Engineering a minibinder against a bacterial HAD hydrolase

A phenylalanine near the amino terminus marks the site on this target, a bacterial HAD hydrolase family protein. It sits in a short strand that pairs with the first strand of an 85-residue minibinder, while a nearby loop bearing a tryptophan and a valine offers a second surface. All structures and binding effects here are computed, not measured.

Target sequence: MTEFSPLLERVRFAVFDFDGVFTDNRVWVNERGEESLAFSRSDGLGLRRLDEVGIRYLIVSLEKNPIVGARAKKLEVDCLQGVDDKLSVVRERARDLGVTLEDTAFVGNDINDAACLRAVGIPVVPADAWPEVRPLAQWVLSRPGGNGCVREFCDAVWEAQRA

Starting binder: RRRPFILVRISDDGGITIQVQVSVSNDVLQIQMDFPPRDDRSGTQTDDDGNRITYRYDDDGNITVTVRVPADNDATYTEVFRKKR

The predicted pose of the binder on its target:
Amino acid sequence: MTEFSPLLERVRFAVFDFDGVFTDNRVWVNERGEESLAFSRSDGLGLRRLDEVGIRYLIVSLEKNPIVGARAKKLEVDCLQGVDDKLSVVRERARDLGVTLEDTAFVGNDINDAACLRAVGIPVVPADAWPEVRPLAQWVLSRPGGNGCVREFCDAVWEAQRA
Amino acid sequence: RRRPFILVRISDDGGITIQVQVSVSNDVLQIQMDFPPRDDRSGTQTDDDGNRITYRYDDDGNITVTVRVPADNDATYTEVFRKKR
């Protein structure tokens, strides 16, 4: 099987929101107020595929809960938490990498991602992204947040760029 | 004005699946068409909504895909998919 996508071939830098992308936006809370999140085991293998084809990537999140950093550490992904202005971070990191926004992908799911989705050349949303931001995407993933969308993104980019 | 996302998959038997996603109004329209293997190196299908996908190989093995989308003011999009090296 051979797969072609000029859009995916263009990706040089991928930025992921955390909530609603690596997670399904659900939180387990116990009687002591302690939070737990569920993650897809497959996402790490996807990120290793991006490594194989030389794609740079970053997690950027408004969320301040240390769960975000703990997960990013496990996945071996650079992560910036507590970021109010995600687009400024994306522009700065792309510049530092020598990559244009046209060659940058952003995977996000909600209104606080809208500025990034409008600005990047490869705007991507998971299957269950909120309706307000779905029209901003050029690529709507078939899998939802926290349940394979990150792996799906990574596999597709890897398939388009390996060879 | 964003260009559509177009993905072409060619199976081992020569069948072609073309997936298209195009922004229309406040949503993203998703179109998929499966083309059986053909000797004449081209194919056209139109779905019930009038979306039309045409593909055609050139002599170098590149594939040109043309997509007509009635819901997007009858816009036509053309993309060339070059053979990988």

Each step mutates the parent, meaning the best binder design so far.

Step 1 makes R9W/I10H in the binder's first strand. Arg9 lies against target Met1 and forms a salt bridge with target Glu3, while Ile10 pairs its backbone with target Thr2 and touches target Phe4. Of parent and variant, the parent is predicted to bind far better. The variant cannot be placed reliably on the target; lost charge or lost nonpolar packing could be responsible.

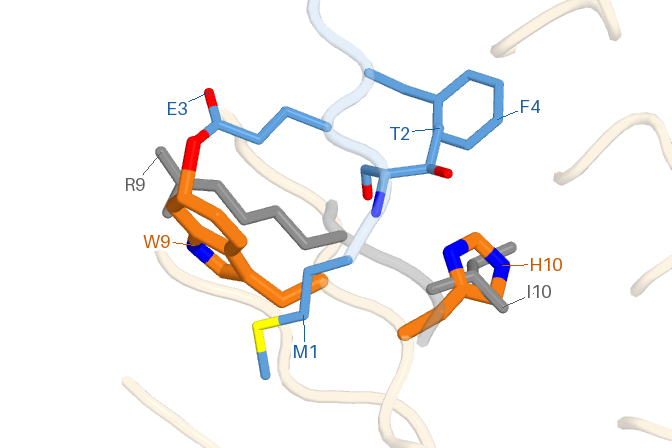
R9W/I10H beside target Met1 to Phe4, with old side chains gray, new ones orange and target residues blue. Only one of the repeated predictions is pictured each time, with dashes for its possible hydrogen bonds; some don't hold up in repeat predictions, and the text doesn't count them.

Step 2 makes F5L. Binder Phe5 nestles among target Leu7, Leu8, Gln138 and Trp139, linking the two parts of the site. At first look, the mutation greatly harms predicted binding. No dependable complex emerges, suggesting that leucine, although hydrophobic, cannot reproduce the fit of the phenyl ring.

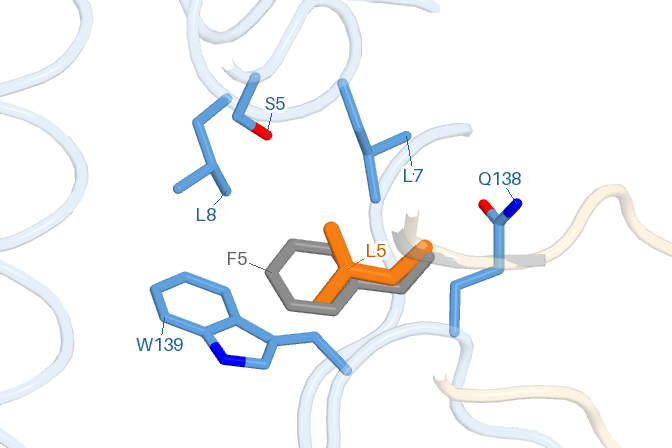
F5L among target Leu7, Leu8, Gln138 and Trp139.

Step 3 makes R9K, replacing the arginine that meets target Met1 and Glu3. Computed affinity roughly holds as a result, and the parent stays. Lysine keeps both contacts, including the salt bridge, although binder Leu7 loses touch with target Glu3. Either long, positive side chain apparently serves.

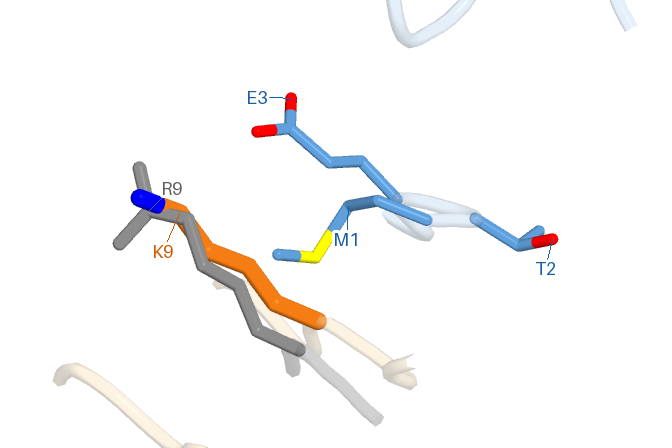
R9K beside target Met1, Thr2 and Glu3.

Step 4 makes N26F in a binder loop, where asparagine only grazes target Pro135. This would seem to leave predicted affinity where it was, and the mutation is not kept. The phenylalanine finds no lasting contact, so its added hydrophobic surface probably goes unused.

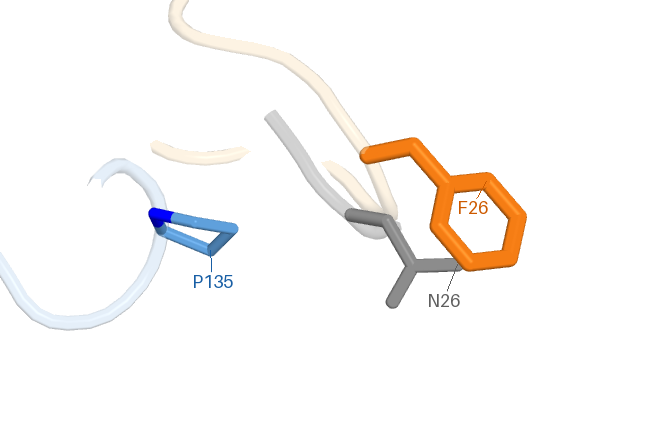
N26F near target Pro135.

Step 5 makes L7F/I10V. Binder Leu7 rests on target Glu3, and Ile10 meets target Thr2 and Phe4. Between the two designs, the prediction strongly favors the parent. The variant has no convincing bound arrangement. Extra bulk at one position or reduced reach at the other may disturb the strand pairing.

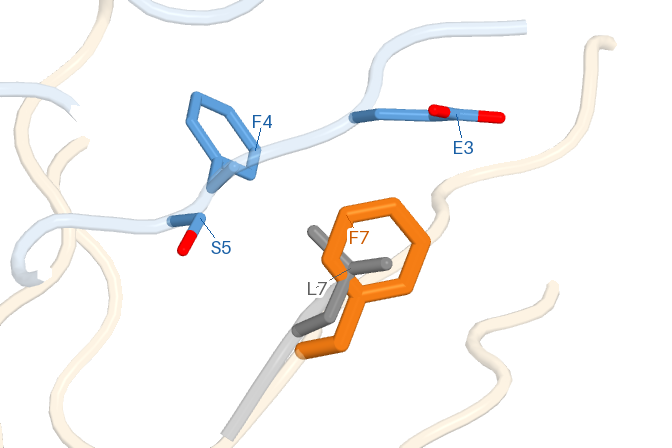
L7F beside target Glu3, Phe4 and Ser5.

Step 6 makes R9L, at the binder's contact with target Met1 and Glu3. As a result, modelled affinity falls sharply, and the binder's placement becomes uncertain. Since lysine is tolerated here and leucine is not, a positive charge that reaches target Glu3 is probably what matters.

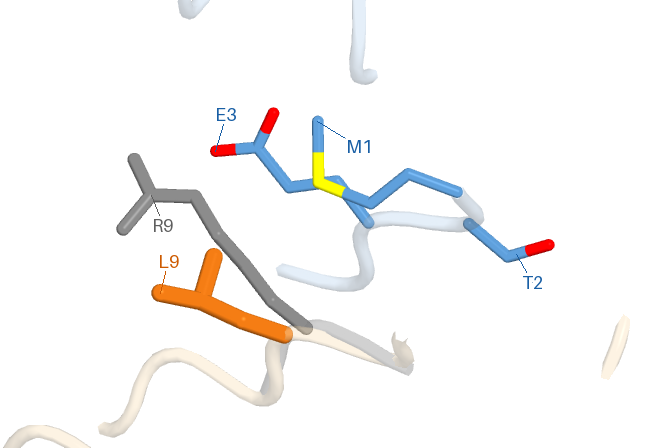
R9L, laid onto the parent's pose, beside target Met1, Thr2 and Glu3.

Step 7 makes Q21I/D27E in the binder's second and third strands. Gln21 touches target Val140 and hydrogen-bonds to its backbone, while Asp27 forms a salt bridge with target Arg134. The pair appears to leave predicted affinity far lower, with no reliable complex. Isoleucine cannot make the side-chain hydrogen bond, and glutamate moves the charge outward; either could explain the loss.

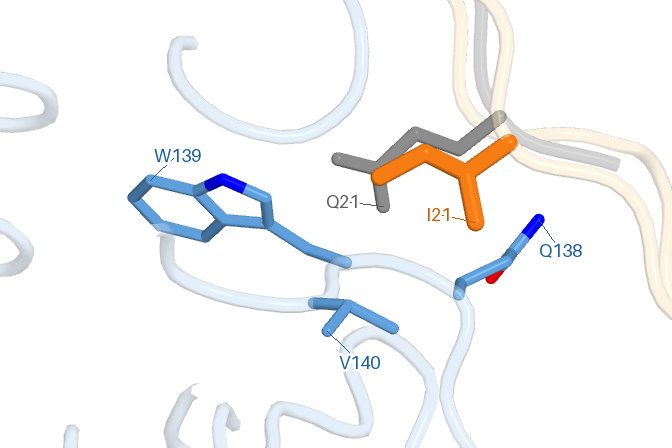
Q21I beside target Gln138, Trp139 and Val140.

Step 8 makes I10T/K84Y. Binder Ile10 leans on target Phe4, and Lys84, in the binder's tail, hydrogen-bonds to the backbone of target Glu3. Of the two designs, the parent is expected to bind better. The variant's position is unresolved. Threonine offers less nonpolar surface and tyrosine removes a flexible cation, but their effects cannot be separated.

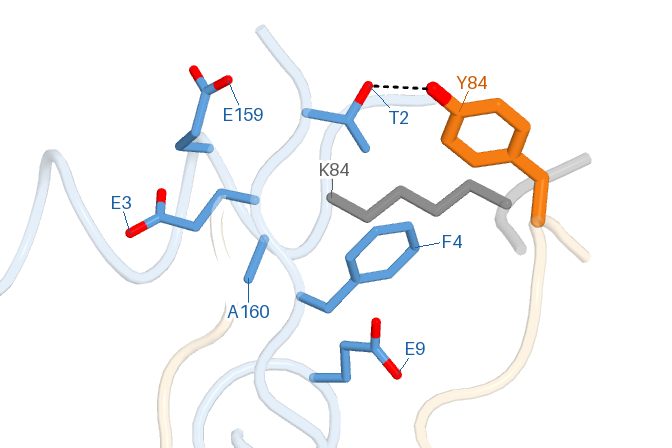
K84Y near target Glu3, Phe4, Glu9 and Ala160.

Step 9 makes Q21N, shortening the binder amide that meets target Val140. On a first reading, this helps predicted binding, and the variant becomes the parent. Asn21 keeps the hydrogen bond and now lies against target Trp139. Binder Val28 gains a backbone hydrogen bond to target Arg134, and binder Gln30 engages target Val140, while links from binder Arg2 to target Arg118 and binder Glu79 to target Pro6 fade. The shorter amide may let these strands settle closer to the target loop.

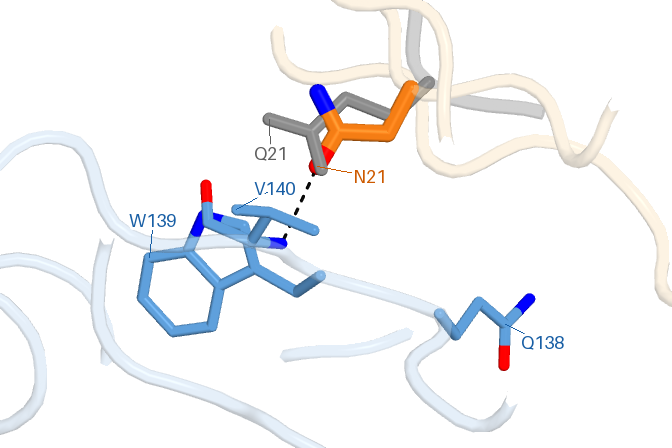
Q21N beside target Gln138, Trp139 and Val140.

Step 10 makes T44S/E79F. Thr44, in the binder's fourth strand, has no stable target contact, and Glu79, in the seventh, just brushes target Pro6. Computed affinity rises greatly as a result, and both mutations join Q21N in the parent. Neither new side chain touches the target consistently, so direct contacts do not explain the gain, and neither can be credited alone. Elsewhere, binder Arg2 and Ile6 gain hydrogen bonds to target Leu136 and Ser5, respectively, binder Val28 reaches target Pro135, and binder Val8 loses its packing against target Phe4. A small shift in seating is plausible.

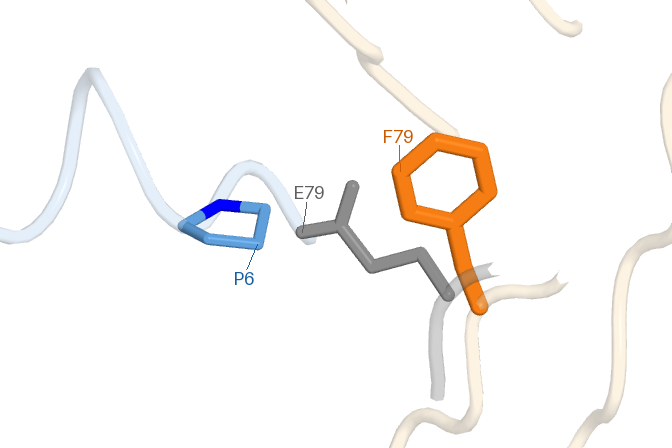
E79F near target Pro6.

Step 11 makes R2Q/V8Y. Binder Arg2 hydrogen-bonds to the backbone of target Leu136, and Val8 pairs backbone to backbone with target Phe4. It would seem that predicted affinity ends far lower. No trustworthy complex forms, perhaps because glutamine lacks arginine's reach or because tyrosine crowds the paired strands.

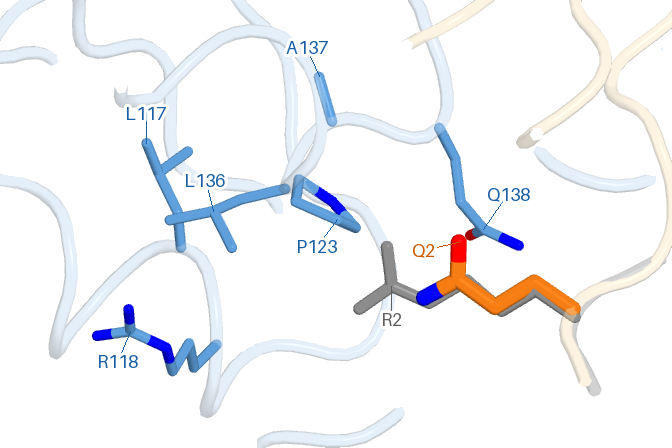
R2Q near target Leu117, Arg118, Pro123 and Leu136.

Step 12 makes R52E in the binder's fifth strand, where arginine has no persistent target contact. Neither design is predicted to be the better binder, so the parent stays. Glutamate also remains clear of the target, which probably explains why reversing the charge matters little.

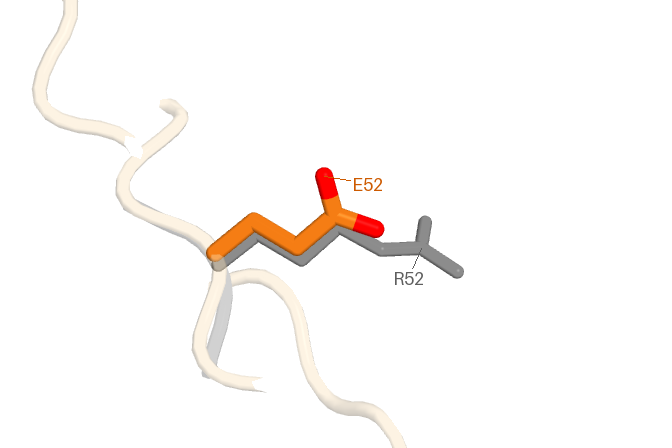
R52E, with no target residue close enough to draw.

Step 13 makes D27V/F81W. Binder Asp27 pairs with target Arg134, and Phe81, in the seventh strand, covers target Phe4 and Pro6. At a glance, modelled binding suffers severely. The variant finds no well-defined position, which could reflect the missing salt bridge, an oversized ring, or both.

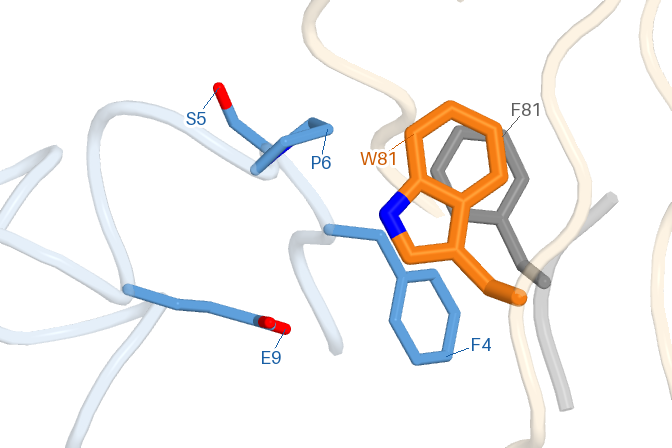
F81W beside target Phe4, Ser5, Pro6 and Glu9.

Step 14 makes V28W/F81Y. Binder Val28 fits against target Pro135 and Val140 while its backbone bonds to target Arg134; Phe81 meets target Phe4 and Pro6. Expected affinity drops steeply as a result, and no reliable contacts can be read. Tryptophan may be too large for valine's place, or the added hydroxyl may suit the nonpolar patch poorly.

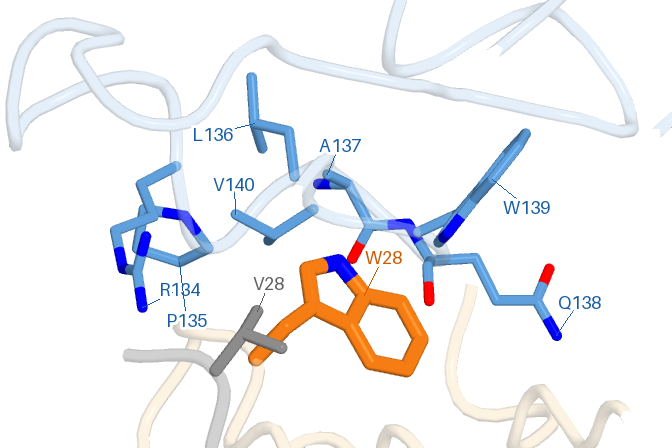
V28W, laid onto the parent's pose, beside target Arg134 to Val140.

Step 15 makes P4A, just before the binder's first strand, where proline only skims target Gln138. This appears to leave predicted affinity lower. Alanine makes no lasting contact, and binder Arg2, Asn21 and Lys84 lose their respective interactions with target Leu136, Trp139 and Glu9. Proline's rigidity may help position the surrounding interface.

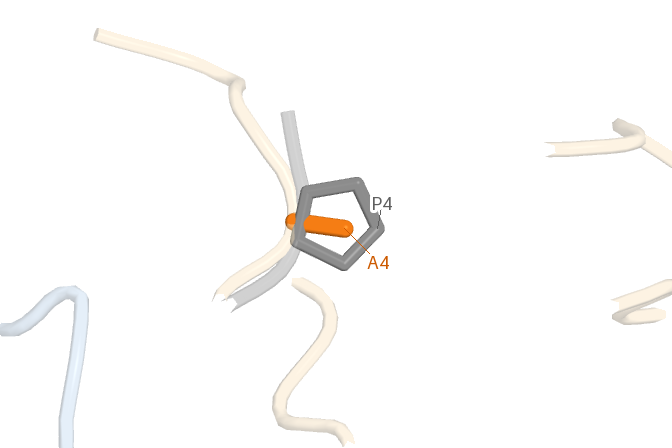
P4A, with no target residue close enough to draw.

Step 16 makes F5Y/D27E. Binder Phe5 sits among target Leu7, Leu8, Gln138 and Trp139, and Asp27 pairs with target Arg134. Of the two designs, the parent is by far the better predicted binder. The variant cannot be docked with confidence. Both mutations are conservative, but a buried hydroxyl or an overlong acid could spoil the fit.

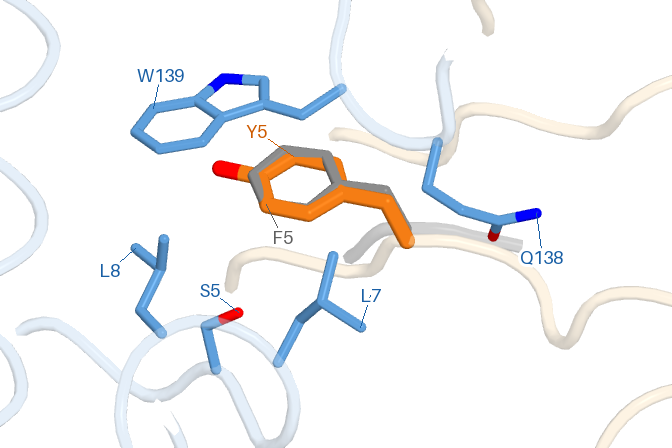
F5Y among target Leu7, Leu8, Gln138 and Trp139.

The best design overall carries Q21N/T44S/E79F. Its interface is modelled with confidence, and it is predicted to bind far better than the starting design.

Final binder: RRRPFILVRISDDGGITIQVNVSVSNDVLQIQMDFPPRDDRSGSQTDDDGNRITYRYDDDGNITVTVRVPADNDATYTFVFRKKR

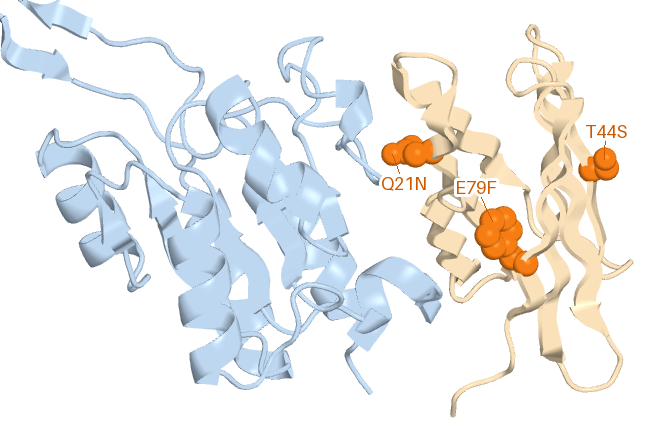
The final complex, with the target pale blue, the binder pale orange and the side chains changed by Q21N/T44S/E79F as orange spheres.

The predictions favor a binder that pairs a strand with target Thr2 to Phe4 while also holding the stretch from target Arg134 to Val140. The clearest preferences, each supported by a single mutation, are phenylalanine at binder position 5, a long positive side chain at 9 facing target Glu3, a short amide at 21 for the backbone of target Val140, and proline at 4. Binder Ser44 and Phe79 are favored as a pair, for reasons that remain unclear.

With less certainty, because they change only in double mutants, the predictions also favor keeping binder Ile10 and Phe81 against target Phe4, binder Asp27 opposite target Arg134, and the compact binder Val28 against target Pro135 and Val140. They argue against removing the interface charges, adding bulky rings along the paired strand, or making its nonpolar contacts more polar.